Biochemist: The target is the LamD-like capsid decoration protein from Zierdtviridae.

Target sequence: MAGLTPTRTNNQNVRDHTWLASREGVENARSITLHYASLNAAGTHKLENWVRGGTPLGEITTAGATKGQLGLYDPTATDGRQKHAGFLLDSVQLSDPVTGQANTPITGALHQRGQVLVNRLPVAFDASDADVSPYFIYRTQ

Starting antibody Fv, with heavy (HC) and light (LC) chains each numbered sequentially: VH: EVQLVQSGAEVKKPGSSVKVSCKASGYTFTDYAMHWVRQAPGQGLEWIGEIKILKDKTKYNQKFKDRATLTVDKSTSTAYMELSSLRSEDTAVYYCARTDGRDLPWELDVWGQGTLVTVSS VL: DIQMTQSPSSVSASVGDRVTITCKASQSISYGLAWYQQKPGKSPKLLIYKASTLQSGVPSRFSDSGSGTDFTLTISSLQPEDFATYFCQQYMLSPFTFGGGTKVEIK

This is the structural model for those sequences.
């Protein structure tokens, strides 16, 4: 019996864009480095070791090794993530599924403008919050 | 230990108001939102509204918008729900409940024991 | 408002049975659904089940599945303490609405 079965698993919906209400801004998404520690927090933005596209992000502005990284938007944070910067465009793997080690660097694309279907985001998102990015039209459908 | 302790049962006449209190302990009160939910006898759960305590921002179910008022006293870690113009159909157990974690996720992880409000003529 | 339709309204089952409860949203709520257990005379209790990660305190016999509009709570092997009423709730769009409940009774 020669090795007959390369088995491919998983990774469906890396580009699940059902939360987009328009294609505006998709081709101009900003290349970013993701903040592991905040994105590894429990929540519906994760599937196993992946972060779902549509996850709202904020940029770390405090000095240190993580400055400039995009982490989970958190309106109660004090490290810069309390200011909504945009949404992760495509799902990204945070860590190795076998070893559990964080990927370094973790690269993603930041969606910065366009139209968003709030009820299709992977997490609850209060579009009326004052620190939410004004460069989107937030819709429900 | 995280706890929400509510005020005691009340009997009210139609047309009056009730103010139910919910005292929180065991966590940082301002980091969470407080929700109010009611349950009429033998019936399901109905969301009344929320108050995001840090920013003092309220949202109401439109059914209650003109009659319900949610407030907090940060110094005592106590939330309040006032319901005015009471009717017999407002007879229910009123619960306070907080979110699980900050604003994410918005699951109601800790509930008060409930306050029975009876409205009868 | 998003209507949450829960079925069945009641189920009679024996210890060890598999019980399945469904909840349907009138429009997409993505993954924004929670399940609660309520015993008579008690407040509801959150069944934190796989809001995608690592949260515990809910016995492994409870599982949930679904996204978008169709959701399922499964109890794989019913235990005596599981006889209760179960509610779903959506938390994606205000007002945050509940399903009508499913009473799980001993047969």
């Amino acid at each position: 019996m020669a090795g007959l079965t390369p088995t491919r698993t998983n990774n469906q919906n890396v580009r699940d864009h059902t939360w987009l209400a328009s294609r505006e801004g998709v081709e101009n998404a900003r290349s970013i480095t993701l903040h592991y520690a905040s994105l590894n927090a429990a929540g519906t933005h994760k599937l196993e070791n992946w972060v779902r596209g549509g996850t709202p992000l904020g940029e770390i502005t405090t000095a240190g090794a993580t400055k400039g990284q995009l982490g989970l938007y958190d309106p109660t944070a004090t490290d810069g993530r309390q200011k909504h910067a945009g949404f992760l465009l495509d799902s990204v793997q945070l860590s190795d599924p076998v070893t559990g080690q964080a990927n370094t660097p973790i690269t993603g694309a930041l969606h910065q403008r366009g139209q968003v279907l709030v009820n299709r985001l992977p997490v609850a998102f209060d579009a009326s919050d004052a620190d939410v990015s004004p460069y989107f039209i937030y819709r429900t459908q | 230990e995280v706890q929400l302790v509510q005020s005691g049962a009340e009997v009210k006449k139609p047309g009056s108001s009730v103010k139910v209190s919910c005292k929180a302990s065991g966590y940082t009160f301002t980091d969470y939102a407080m929700h109010w939910v009611r349950q009429a006898p033998g019936q399901g759960l109905e969301w009344i509204g929320e108050i995001k305590i840090l920013k003092d921002k309220t949202k109401y179910n439109q059914k209650f918008k003109d009659r319900a008022t949610l407030t907090v006293d940060k110094s005592t870690s106590t939330a309040y729900m006032e319901l005015s113009s009471l009717r017999s159909e407002d007879t229910a157990v009123y619960y306070c409940a907080r979110t699980d974690g900050r604003d994410l996720p918005w699951e109601l992880d800790v509930w008060g024991q409930g306050t029975l409000v009876t409205v009868s003529s | 408002d998003i209507q949450m339709t829960q079925s069945p309204s009641s189920v009679s089952a024996s210890v060890g049975d598999r019980v399945t409860i469904t909840c349907k949203a009138s429009q997409s709520i993505s993954y924004g659904l929670a399940w609660y257990q309520q015993k008579p005379g008690k407040s509801p209790k959150l069944l934190i089940y796989k809001a995608s990660t690592l949260q515990s305190g809910v016995p492994s016999r409870f599982s949930d599945s679904g996204s978008g509009t169709d959701f399922t709570l499964t109890i794989s092997s019913l235990q005596p303490e599981d006889f209760a009423t179960y509610f779903c709730q959506q938390y994606m769009l205000s007002p945050f609405t509940f399903g009508g409940g499913t009473k799980v009774e001993i047969k």

Structural biologist: All structures and outcomes here come from a prediction model rather than measurement, so real binding may differ.

Biochemist: What happens with LC Ser28Gln and LC Tyr31Asn together?

Structural biologist: Predicted binding is far weaker, so the starting design remains the baseline. In CDR-L1, LC Ser28 makes a backbone hydrogen bond to target Asn119, while LC Tyr31 lies against target Thr44 and hydrogen-bonds to Arg52. The model cannot place this variant reliably, and the pair alone does not show which replacement is responsible.

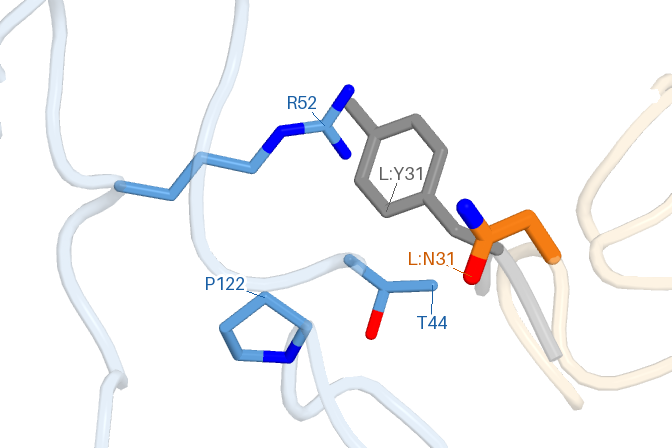
LC Tyr31Asn, with the old side chain gray, the new one orange, and target Thr44, Arg52 and Pro122 blue. These views use one predicted model apiece and draw its polar contacts as dashes; only those that persist from model to model count as bonds in the text.

Biochemist: And HC Asp103Tyr, in CDR-H3?

Structural biologist: Computed binding goes up, and this becomes the baseline. The aspartate touches target Pro75, whereas tyrosine covers Thr76 too, and HC Lys52 gains a salt bridge to target Asp129. A neutral ring probably suits this aspartate-rich surface better than another negative charge.

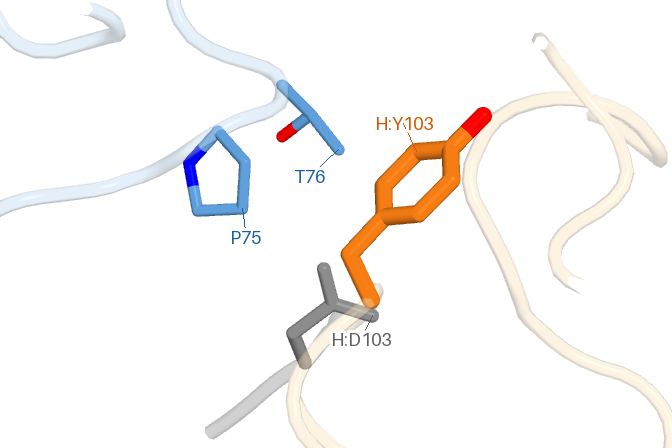
HC Asp103Tyr beside target Pro75 and Thr76.

Biochemist: What about HC Trp106Tyr, in the same loop?

Structural biologist: That variant is more likely to bind, by the model, and is carried forward. Tryptophan only grazes target Ala124, but tyrosine settles against it. HC Tyr103 also trades target Thr76 for Ala124, Asp126 and a hydrogen bond to Asp129, so the smaller ring may let the loop seat better.

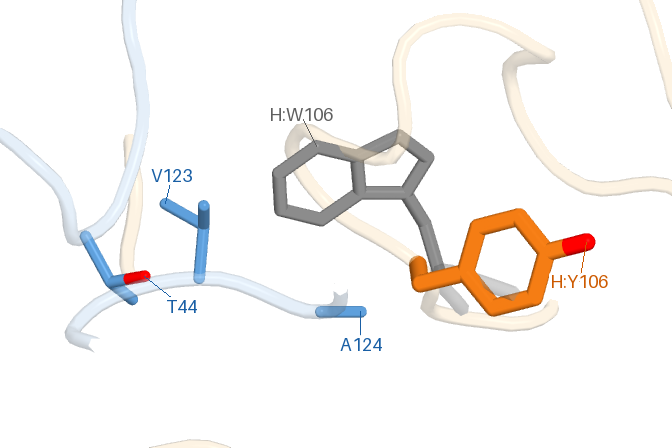
HC Trp106Tyr with target Thr44, Val123 and Ala124.

Biochemist: How does HC Leu54Tyr fare with LC Met92Leu?

Structural biologist: Computed binding drops sharply, and neither is kept. HC Leu54 in CDR-H2 merely brushes target Pro75 and Thr76, while LC Met92 in CDR-L3 fits against target Asn119, Val123 and Ala124. Branched leucine might fit poorly where flexible methionine lies, but with paired replacements and no dependable structure, that is conjecture.

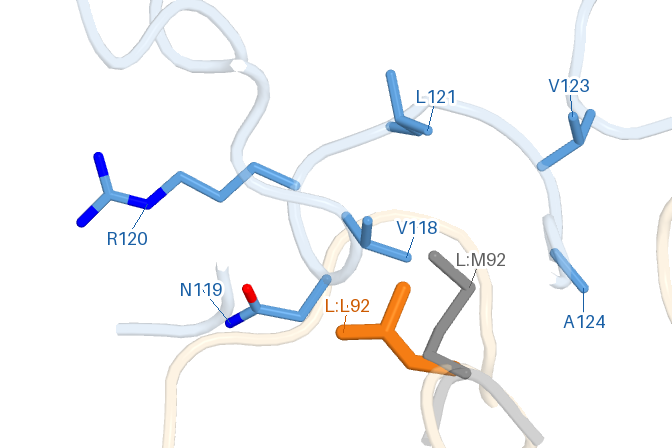
LC Met92Leu overlaid on the earlier design's pose, among target residues including Asn119, Val123 and Ala124.

Biochemist: What does HC Leu108Met do?

Structural biologist: It weakens predicted binding, so leucine stays. Neither side chain at this CDR-H3 position keeps in contact with the target, so the contacts do not explain the loss.

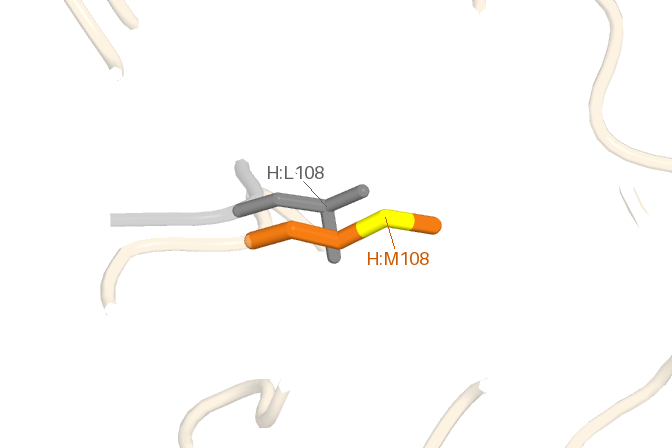
HC Leu108Met, with no target residue near enough to draw.

Biochemist: Suppose HC Tyr103Leu is combined with LC Tyr31Trp?

Structural biologist: The model finds this much less likely to bind, and both tyrosines stay. In the baseline, HC Tyr103 spans target Tyr73, Pro75, Ala124 and Asp126 and hydrogen-bonds to Asp129. LC Tyr31 meets target Thr44 and Pro122 and hydrogen-bonds to Arg52. The variant's placement is uncertain. Each replacement removes a hydroxyl and changes shape, so either could be costly.

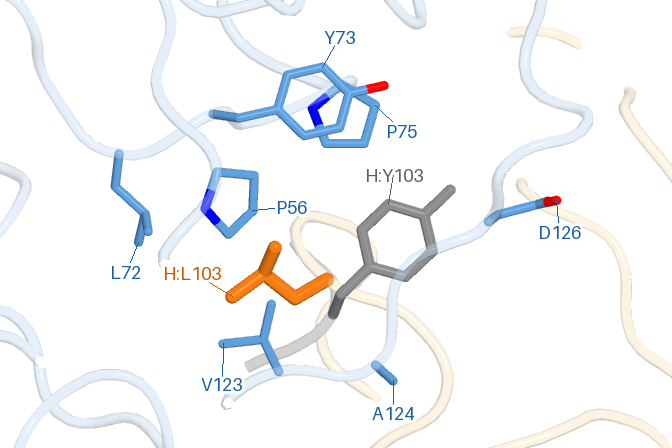
HC Tyr103Leu amid target residues including Tyr73, Pro75, Ala124 and Asp126.

Biochemist: And HC Asp31Asn, in CDR-H1?

Structural biologist: Predicted binding is about the same, and the baseline stands. Both residues only skim target Thr76, suggesting that the charge here matters little by itself.

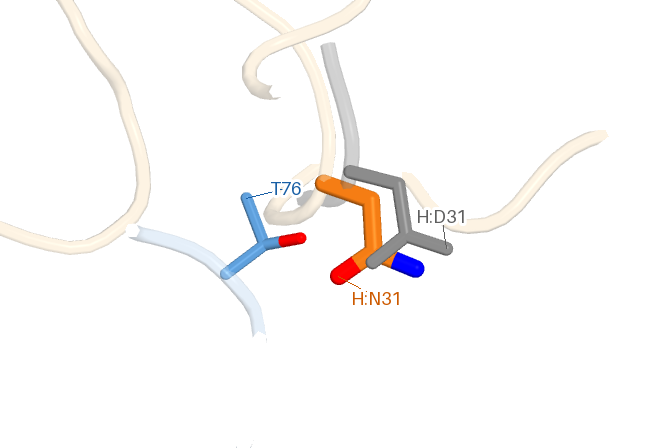
HC Asp31Asn near target Thr76.

Biochemist: What about its neighbor, HC Thr30Val?

Structural biologist: Computed binding hardly moves, so threonine is retained. Its glancing contact with target Thr76 fades with valine, and apparently contributes little.

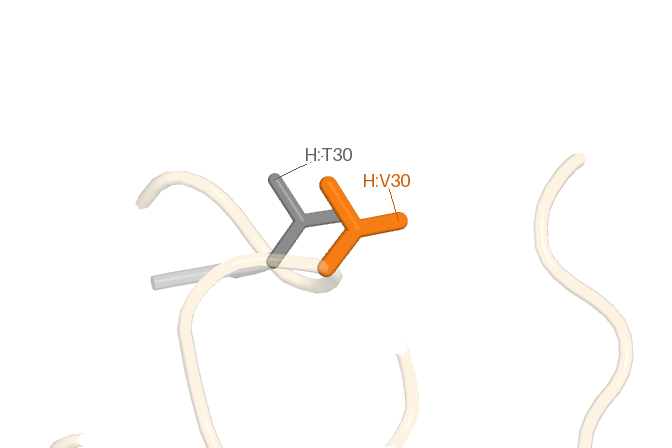
HC Thr30Val, with no target residue within drawing distance.

Biochemist: How about HC Lys52Asn with HC Leu54Arg, both in CDR-H2?

Structural biologist: Predicted binding is weaker, and the pair is dropped. HC Lys52 forms salt bridges with target Asp126 and Asp129, and HC Leu54 lightly touches target Pro75 and Thr76. The new residues each just graze Thr76. HC Lys55 picks up target Asp129 and the Pro75 backbone, and HC Glu50 no longer sits near the like charge of target Asp126, but HC Lys57 loses target Ser128. The missing salt bridges are a plausible cause, though their effect is not isolated.

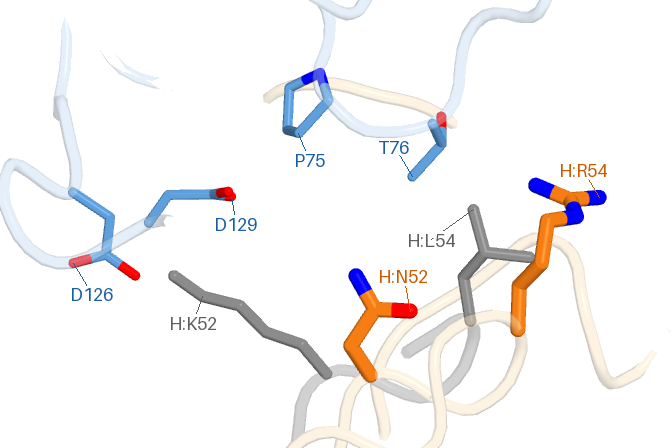
HC Lys52Asn and HC Leu54Arg with target Pro75, Thr76, Asp126 and Asp129.

Biochemist: What comes of LC Tyr91Trp, in CDR-L3?

Structural biologist: It is about as likely to bind, by the model, and is not adopted. Tyrosine rests on target Ala124, and tryptophan also reaches Thr44 and Val123. However, LC Met92 loses target Ala124 and HC Tyr103 loses target Asp126, so gains and losses may cancel.

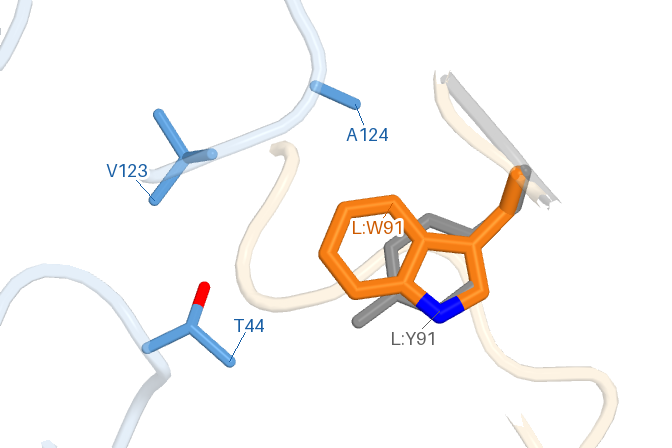
LC Tyr91Trp beside target Thr44, Val123 and Ala124.

Biochemist: And LC Ser28Thr?

Structural biologist: Computed binding goes down steeply, so serine stays. The baseline has a backbone hydrogen bond here to target Asn119, while the variant yields no trustworthy arrangement. Threonine could in principle make that bond too. Perhaps its extra methyl crowds the site or shifts the loop, but the contacts cannot establish that.

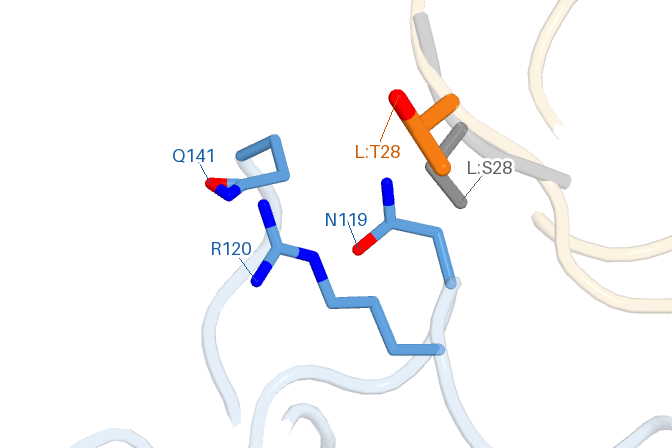
LC Ser28Thr with target Asn119, Arg120 and Gln141.

Biochemist: What happens with HC Asp31Leu plus LC Gln27Leu?

Structural biologist: Predicted binding is stronger, and both join the baseline. Marginal contacts become closer packing, with HC Leu31 against target Thr76 and LC Leu27, in CDR-L1, against target Asn119 and Gln141. Leucine may suit the carbon portions of these polar residues, although neither replacement can take the credit alone.

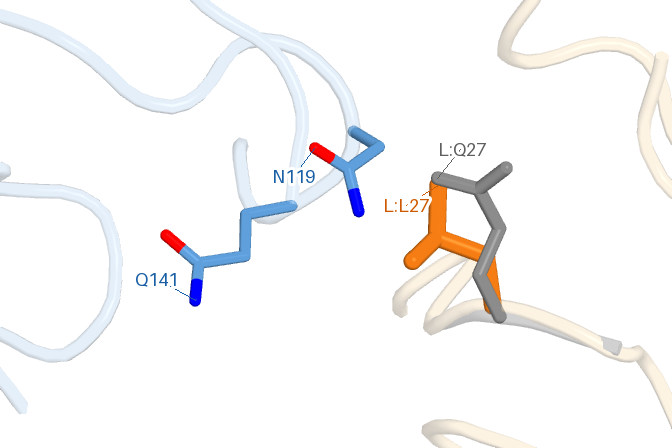
LC Gln27Leu next to target Asn119 and Gln141.

Biochemist: What does LC Tyr31Asn do by itself?

Structural biologist: It makes predicted binding far weaker, and the baseline holds. Asparagine still touches target Thr44 but loses tyrosine's packing and hydrogen bond with Arg52, presumably because it is too short. HC Arg102 also loses its packing against target Asp74, and HC Tyr103 lets go of target Ala124 and Asp129. This replacement could therefore account for the earlier loss alongside LC Ser28Gln, though the baseline differs.

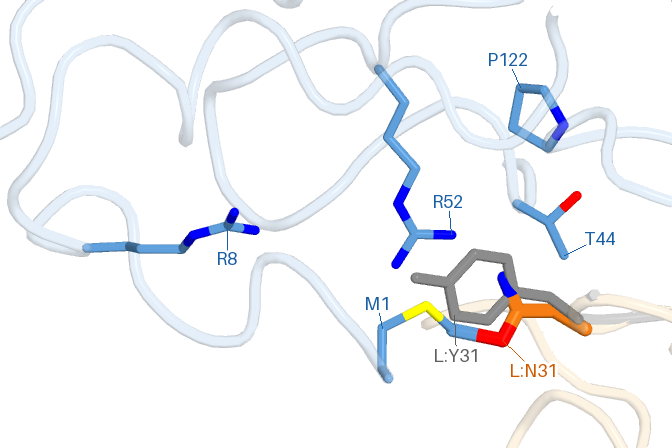
LC Tyr31Asn among target residues including Thr44, Arg52 and Pro122.

Biochemist: And LC Ser30Asn, in the same loop?

Structural biologist: Computed binding is essentially unchanged, so serine remains. It makes a backbone-to-backbone hydrogen bond with target Asn119, leans on Arg120 and hydrogen-bonds to the Leu121 backbone. Asparagine exchanges the Asn119 bond for one to the Arg120 backbone and keeps the rest, seemingly an even trade.

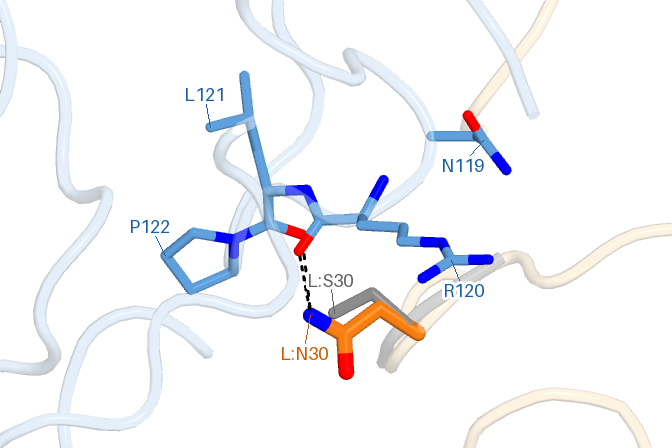
LC Ser30Asn along target Asn119, Arg120, Leu121 and Pro122.

Biochemist: Which design is best overall?

Structural biologist: The one carrying HC Asp31Leu, HC Asp103Tyr, HC Trp106Tyr and LC Gln27Leu. Its predicted binding is far stronger than the starting design's, and its interface is modelled with confidence.

Its sequence: VH: EVQLVQSGAEVKKPGSSVKVSCKASGYTFTLYAMHWVRQAPGQGLEWIGEIKILKDKTKYNQKFKDRATLTVDKSTSTAYMELSSLRSEDTAVYYCARTDGRYLPYELDVWGQGTLVTVSS VL: DIQMTQSPSSVSASVGDRVTITCKASLSISYGLAWYQQKPGKSPKLLIYKASTLQSGVPSRFSDSGSGTDFTLTISSLQPEDFATYFCQQYMLSPFTFGGGTKVEIK

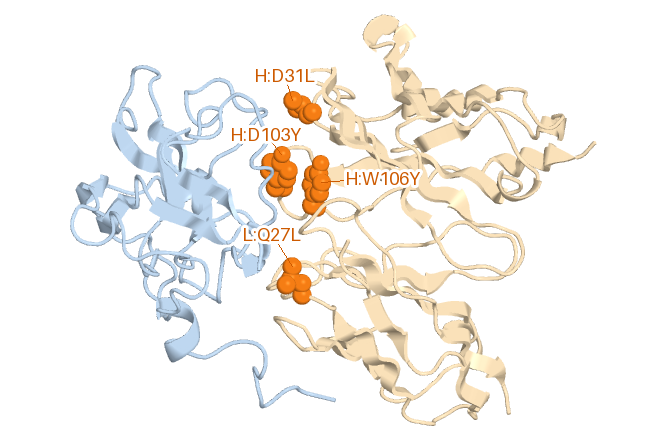
The whole final complex, with the target pale blue, the binder pale orange and side chains that differ from the start as orange spheres.

Biochemist: So what does this target want from a binder?

Structural biologist: The predictions favor positive charge facing target Asp126, Asp129 and Asp131, supplied by HC Lys52, Lys55, Lys57 and Lys59. Around target Pro75, Val123 and Ala124, they favor tyrosines at HC 103 and 106, alongside nonpolar HC Leu104 and LC Met92 and an aromatic ring at LC 91. CDR-L1 does best with LC Tyr31 reaching target Arg52 and a small serine at LC 28 beside target Asn119. Leucines at HC 31 and LC 27 help as a pair, while HC 30 and LC 30 tolerate the modest changes tried.

The model argues against asparagine at LC 31, threonine at LC 28, aspartate at HC 103, tryptophan at HC 106 and methionine at HC 108. Replacing HC Lys52 or LC Met92 also looks risky, though that evidence comes only from paired replacements.